The target is a Knr4/Smi1-like domain-containing protein from Streptomyces, and the binder is an 80-residue minibinder.

Target sequence: MPREIQPGAAPDAVDELMRICPPPAGAGRSVEWDAVERELGRALPADYKRLVEAYGGGVFAGELWLLEPGCPEPMYDLVAQSAERAEILADLWEAGEEKPAELADGDAGLVPWAYVEGSGHVLYWLVRPGVAPEDWTVILNEGRGPLWEAHPVPCGRFLLDVVAGTTTSYYFTDRDDVVDPEERTRFRPNAEIIRRR

Starting binder: MKYIVRRKESGEEMEKEDRIAVYKLLKSAGLEPNFISKLLIVVEIKSEEDKEKVEKLVDEFAKMDIEAILKKVKGMLDLV

Modelled complex:
């Protein structure tokens, strides 16, 4: 039974994503979110949790790799990458790169939730004090500064816009001529890509 | 094609001081290094000039026990 939607309401971003890019059979997983959040030291947004529970980790549109908790490959593990990327960012800032203007308040932070396959561009949540996880927005860069691209949308909406081809992101907008249109709405789960042995 | 810049001893992280020094050397040479992890820095090679720039730094990297390896890379898993 499809979820009831009130007349005139905009469709939920994760629901729409699953409609145009259906999770493969057997992809979904259960996650002990309290344990993950305890390890990260933060609550996580509900749209991200729904993405992971529906898809697991893997690659959307041939290029956007969604991080998941418990991935055997640390480069694609949510918790491992939160710690590693924080150290790398600190190293880059010590090396002379500027922080994005969005961190000027001093207490804001960055938590990675996805990478761009091949290039290593990093998609983060911008985390501000007093802002609930469902209101976190997306910011990304090439894995190094100085150019940061902020998007005032949650991760589920950002991901939908990439898959639907409606994104305004510089890094994803020019990809139509190099991305097979059928690949834009495909998801490849980690089980097909990452060796477990 | 990319240059993979890492410690000569496989699987070891670069010390923080060395990671920063390598990054700065590559940036000063006009290249665009990227930290993939604490284990390695990747440099996209767009031309023979880019390749020559890395080659000129090999002796300096060797002083830090760091190597640069030219590799055809299809995806990020090829880097590990």
């Amino acid at each position: 039974m499809p979820r009831e939607i009130q007349p005139g309401a905009a469709p939920d971003a994760v629901d729409e994503l699953m409609r145009i890019c259906p999770p493969p059979a057997g992809a979904g997983r259960s996650v002990e979110w309290d344990a993950v959040e305890r390890e990260l030291g933060r609550a996580l947004p509900a749209d991200y949790k729904r993405l992971v529970e529906a898809y697991g980790g893997g690659v959307f549109a041939g290029e956007l790799w969604l991080l998941e908790p418990g991935c055997p490959e640390p480069m694609y593990d949510l918790v491992a990458q939160s710690a590693e990327r924080a150290e790398i960012l600190a190293d880059l800032w010590e090396a002379g790169e500027e922080k994005p203007a969005e961190l000027a308040d001093g207490d804001a932070g960055l938590v990675p939730w996805a990478y761009v396959e091949g290039s290593g561009h990093v998609l983060y949540w911008l985390v501000r004090p007093g802002v609930a996880p469902e209101d976190w927005t997306v910011i990304l860069n090439e894995g190094r500064g100085p150019l940061w691209e902020a998007h005032p949308v949650p991760c589920g909406r950002f991901l939908l816009d990439v898959v639907a081809g409606t994104t305004t992101s510089y890094y994803f907008t020019d990809r139509d001529d190099v991305v097979d249109p059928e690949e834009r709405t495909r998801f490849r789960p980690n089980a097909e890509i990452i060796r477990r042995r | 094609m990319k240059y993979i810049v890492r410690r000569k001893e496989s699987g070891e992280e670069m010390e923080k001081e060395d990671r920063i020094a390598v990054y700065k050397l590559l940036k000063s040479a006009g290249l665009e290094p990227n930290f993939i992890s604490k284990l390695l820095i990747v440099v996209e090679i767009k031309s023979e000039e880019d390749k020559e720039k890395v080659e000129k730094l090999v002796d300096e990297f060797a002083k830090m026990d760091i190597e640069a390896i030219l590799k055809k890379v299809k995806g990020m898993l090829d880097l590990v």

The site includes an acidic helical stretch of the target, E84 to A95, with hydrophobic I88 and L92 among its charges. Target loops contribute E73 to Y76, E97, E117 to S119 and E142 to P146. All structures and binding outcomes here are computed, not measured.

Problem 1. Binder R19 forms a salt bridge with target D91, I20 rests on target E94 and A95, and P33 grazes target R144. If the starting design acquires R19→H, I20→K and P33→D, which way does predicted binding move?

Solution. Sharply downward, so the start remains the incumbent. No reliable pose emerges. Losing both a salt bridge and hydrophobic packing may be responsible.

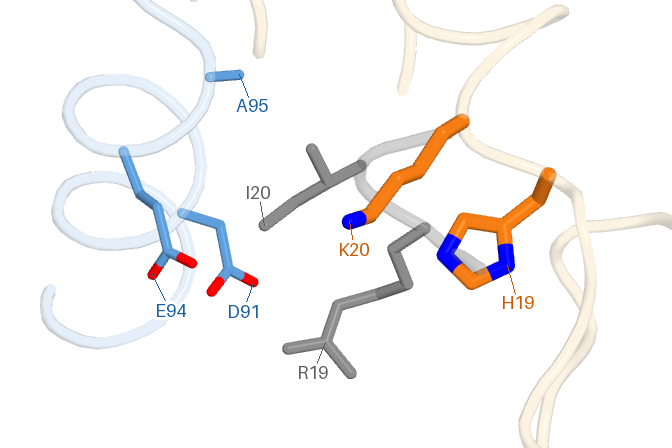
R19→H and I20→K are overlaid on the earlier pose, with old side chains gray, new ones orange, and target D91, E94 and A95 blue. Here and below, any dashes link polar atoms that lie close in one sampled model; the description keeps to bonds found in a majority of the models.

Problem 2. Binder R19 pairs with target D91, and N34 hydrogen-bonds to the target's E142 backbone. Binder M76 lies against target M75, Y115 and G120, its backbone bonding to E117. Following R19→H, N34→H and M76→R, how does the binder compare with the incumbent?

Solution. It is predicted to bind far worse and cannot be placed confidently. Arginine may suit methionine's largely nonpolar surroundings poorly, though any of the edits could be responsible.

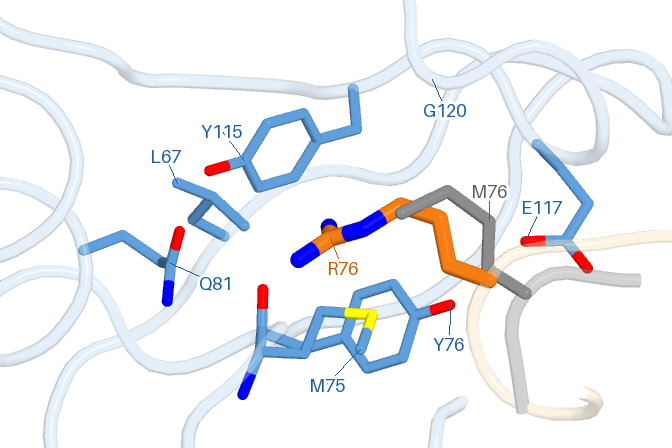
M76→R is overlaid on the earlier pose near target M75, Y115, E117 and G120.

Problem 3. Binder A21, in the first helix, has no steady target contact, while terminal V80 brushes target E73 and M75. Identify the impact of A21→E and V80→M on predicted binding strength.

Solution. Predicted strength decreases greatly, and the pose is uncertain. The sparse original contacts do not explain why.

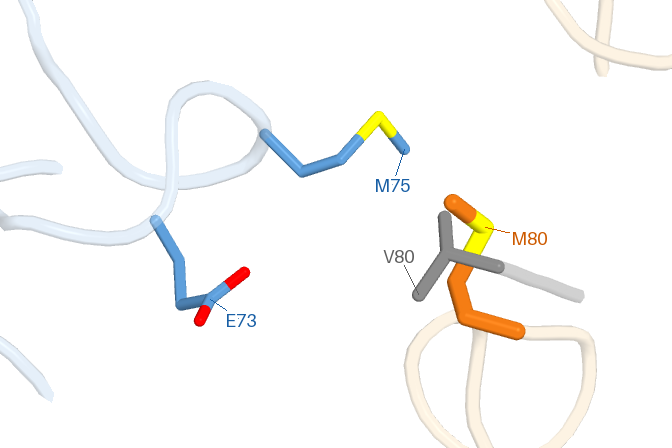
V80→M is shown beside target E73 and M75.

Problem 4. Binder loop residue L39, like A21, has no lasting target contact, and V80 skims target E73 and M75. If the incumbent acquires A21→E, L39→A and V80→M, where does predicted binding go?

Solution. Upward, and all three edits carry forward. M80 packs against target E73 and M75. Binder I20 gains packing with target D91, M76 with target E117, and K38 adds a salt bridge to target E84. Only L39→A separates this round from the previous one, so it matters in this combination. A39 has no steady contact, suggesting an indirect effect, perhaps on loop shape.

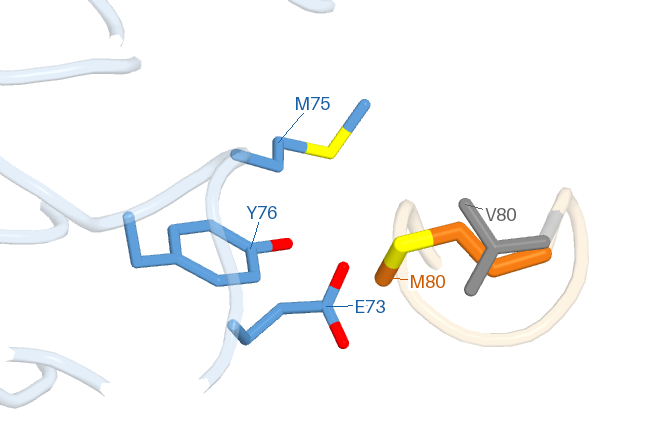
V80→M is shown with target E73, M75 and Y76.

Problem 5. Binder helix residue Y23 lies against target L92 and E97, hydrogen-bonding to the latter, while M80 contacts target E73 and M75. Following Y23→I and M80→D, how does the binder compare?

Solution. It is expected to bind far worse. I23 scarcely reaches target L92, and D80 has no steady contact. Isoleucine lacks tyrosine's reach and hydroxyl, and target E73 may repel aspartate; either could contribute.

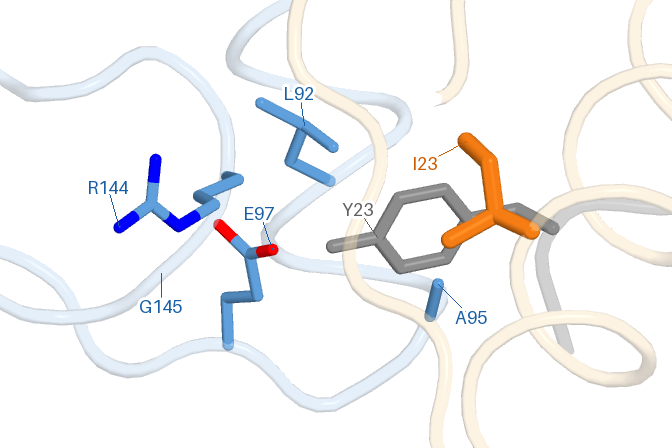
Y23→I is shown with target L92, A95 and E97.

Problem 6. Binder K16, in the first helix, forms a salt bridge with target E94. Identify the impact of K16→H.

Solution. Predicted binding strength increases, giving a new incumbent. H16 hydrogen-bonds to both target D91 and E94. Its ring nitrogens plausibly engage these neighboring acids better than lysine's flexible tip.

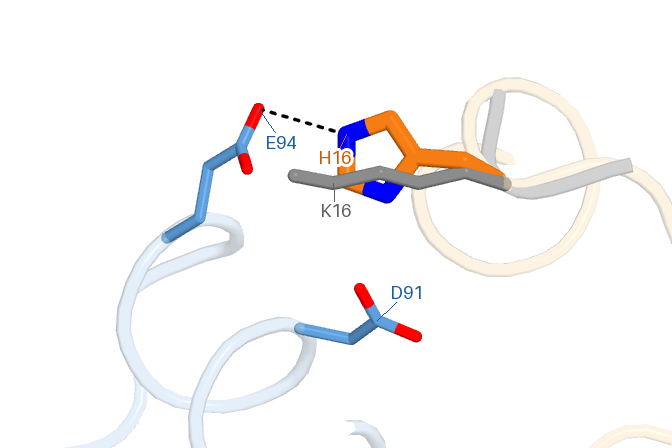
K16→H is shown with target D91 and E94.

Problem 7. Binder K2 hydrogen-bonds to the target's G118 backbone, and G75 grazes target E117 and G118. Binder strand residue F35 sits on target I88 and L92, its backbone bonding to R85. With K2→E, F35→Y and G75→I, which way would binding move?

Solution. Downward, the prediction says. Y35 keeps those contacts and adds packing and a hydrogen bond with target D91. However, E2 loses its bond, I75 has no steady contact, and binder M80 leaves target E73. The losses may outweigh the gain.

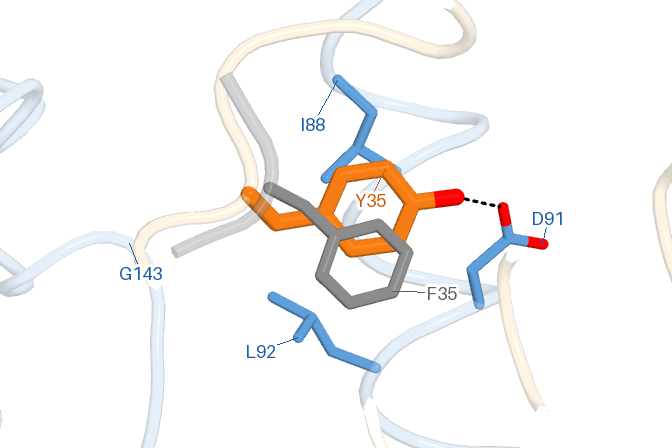
F35→Y is shown with target I88, D91, L92 and G143.

Problem 8. Binder K2 bonds to target G118, and P33 brushes target G143 and R144. Binder Y23 rests on target L92 and A95 and bonds to E97. Following K2→Q, Y23→L and P33→K, how does the binder compare?

Solution. Its modelled binding is far worse, with no dependable pose. Losing the tyrosine hydroxyl or placing lysine near target R144 could each be costly.

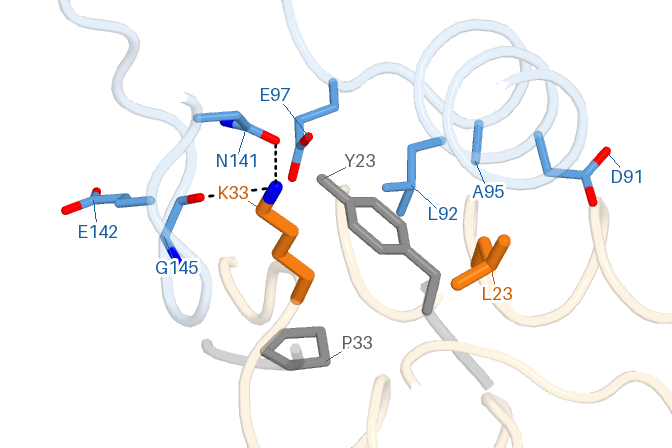
Y23→L and P33→K are shown with target L92, A95, E97, E142 and G145.

Problem 9. Binder helix residue K24 leans on target A95, while strand residue L40 has no steady target contact. Identify the impact of K24→L and L40→I.

Solution. Computed binding strength decreases steeply. L24 only grazes target A95, I40 stays off the interface, and binder M80 loses target E73. These small changes do not explain so large a drop.

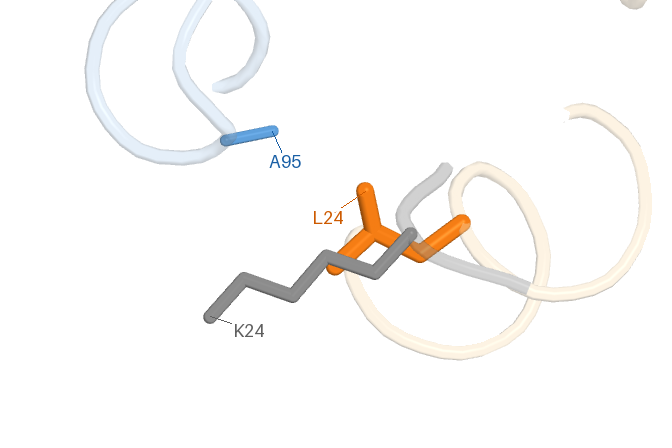
K24→L is shown beside target A95.

Problem 10. Binder N34 bonds to the target's S119 backbone and lies against R144, while binder M80 contacts target E73, M75 and Y76. If the incumbent acquires N34→T and M80→I, where does predicted binding go?

Solution. Far downward. T34 keeps only target R144, and I80 loses target M75. The pose shifts, and binder F35 parts from target R85, I88 and L92. Beta-branched side chains may fit poorly at one or both positions.

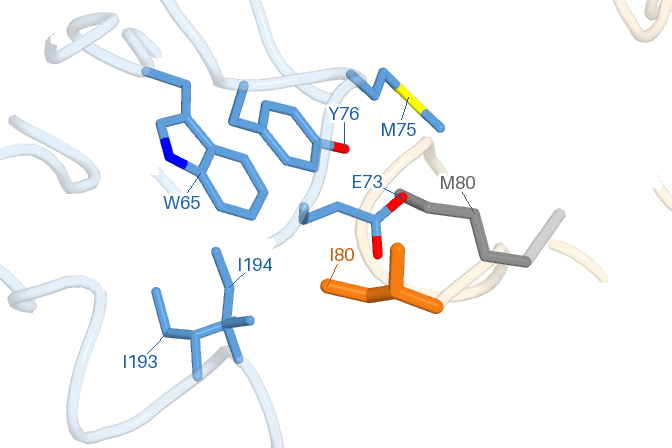
M80→I is shown with target W65, E73, M75 and Y76.

Problem 11. Binder H16 bonds to target D91 and E94, E44 has no steady contact, and M80 lies on target E73, M75 and Y76. Following H16→K, E44→A and M80→V, how does the binder compare?

Solution. It is predicted to bind far worse, without a trustworthy pose. Undoing the favorable histidine probably contributes, though the edits cannot be separated.

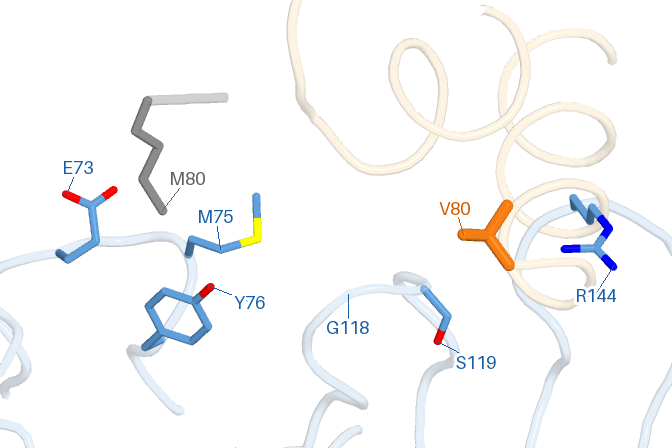
M80→V is overlaid on the earlier pose near target E73, M75 and Y76.

Problem 12. Binder loop residues E15 and K72 make no steady target contact. Identify the impact of E15→K and K72→E.

Solution. Predicted binding strength increases, and both edits join the incumbent. Neither new residue steadily touches the target. Elsewhere, binder K27 gains a hydrogen bond to the target's G145 backbone, and the binder's E32 backbone bonds to target R144, while M76 loses its backbone bond to target E117. The charge reversals may act indirectly, by adjusting how the binder sits.

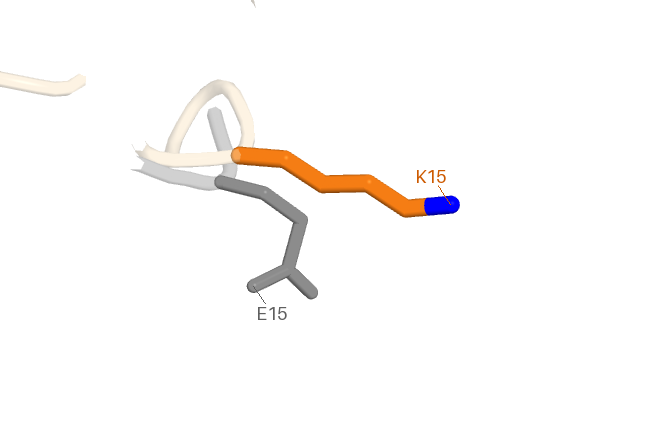
E15→K is shown, with no target residue close enough to draw.

Problem 13. Binder helix residue K27 forms a salt bridge with target E97 and bonds to the target's G145 backbone. With K27→N, which way does predicted binding move?

Solution. Sharply downward. N27 holds neither contact, binder Y23 loses target A95 and G145, and binder E32 loses its backbone bond to target R144. Lysine's length and charge probably let it span E97 and the G145 loop, which short, neutral asparagine cannot.

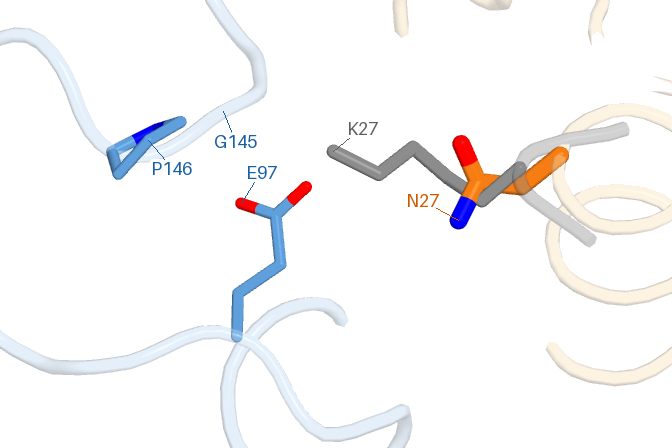
K27→N is shown with target E97, G145 and P146.

Problem 14. Binder E32 pairs with target R144, and N34 bonds to the target backbone at S119 and E142. Binder F35 covers target I88, D91 and L92, with backbone bonds to R85 and G143. Following E32→S, N34→D and F35→I, how does the binder compare?

Solution. It is expected to bind far worse, and no convincing pose appears. Possible causes are the lost salt bridge, the lost amide donor and the missing aromatic ring.

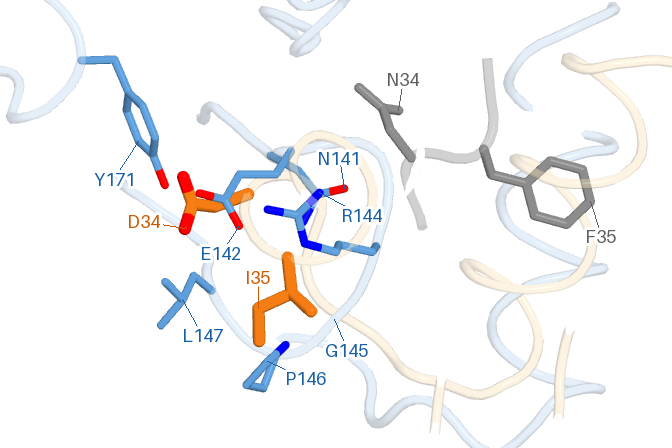
N34→D and F35→I are overlaid on the earlier pose near target E142, R144 and G145.

Problem 15. Binder K24 rests on target A95, and the backbone of binder strand residue I36 bonds to target R85. Identify the impact of K24→F and I36→N.

Solution. Computed binding strength decreases greatly. F24 has no steady contact, and N36 touches target M75 instead of R85. Binder I20 and Y23 lose some packing while P33 and N34 gain contacts, suggesting a rearrangement at the helix's expense.

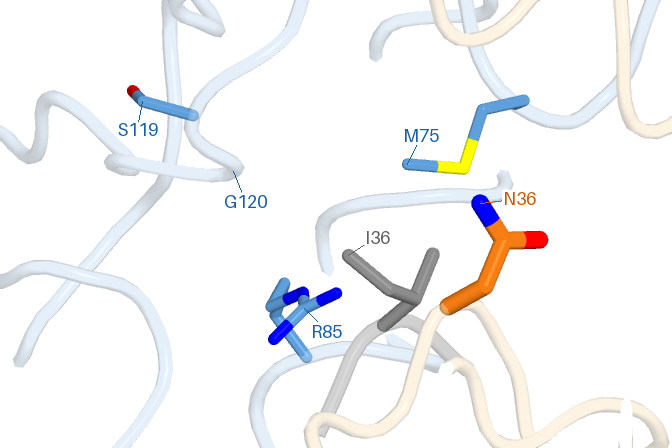
I36→N is shown with target M75, R85, S119 and G120.

The best design comes from round 12 and is predicted to bind far better than the start. It carries E15→K, K16→H, A21→E, L39→A, K72→E and V80→M.

Final binder: MKYIVRRKESGEEMKHEDRIEVYKLLKSAGLEPNFISKALIVVEIKSEEDKEKVEKLVDEFAKMDIEAILKEVKGMLDLM

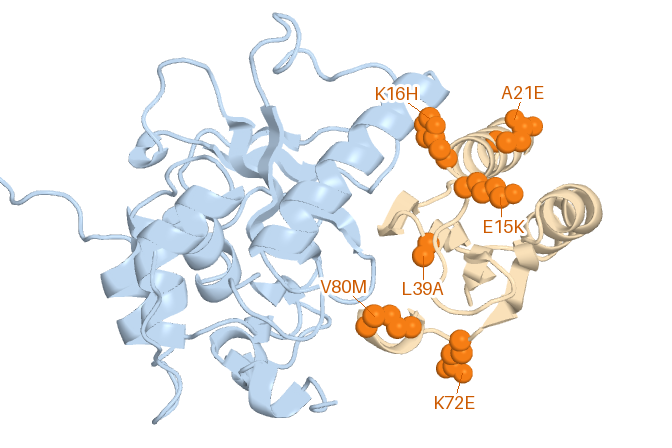
The final complex shows the target in pale blue and the binder in pale orange, with side chains changed from the start as orange spheres.

The predictions favor a binder helix that meets the target's acids with donors and positive charge: H16 at target D91 and E94, R19 at D91, and long, cationic K27 at E97. Single edits support H16 and K27 most directly; other preferences rest on contacts and combined edits. Binder I20, Y23 and K24 pack around target A95, with the tyrosine hydroxyl reaching E97.

Beyond the helix, the favored binder offers acidic E32 to target R144, the N34 amide to target backbone, aromatic F35 to target I88 and L92, and cationic K38 to target E84 and E87. Hydrophobic binder M76, L77 and M80 cover the patch formed by target W65, M75 and Y76. The predictions argue against swapping K27 for a short, neutral residue and, more tentatively, against aliphatic replacements for Y23, large hydrophobic ones for K24, removing the N34 amide, or charging binder positions 20, 76 and 80.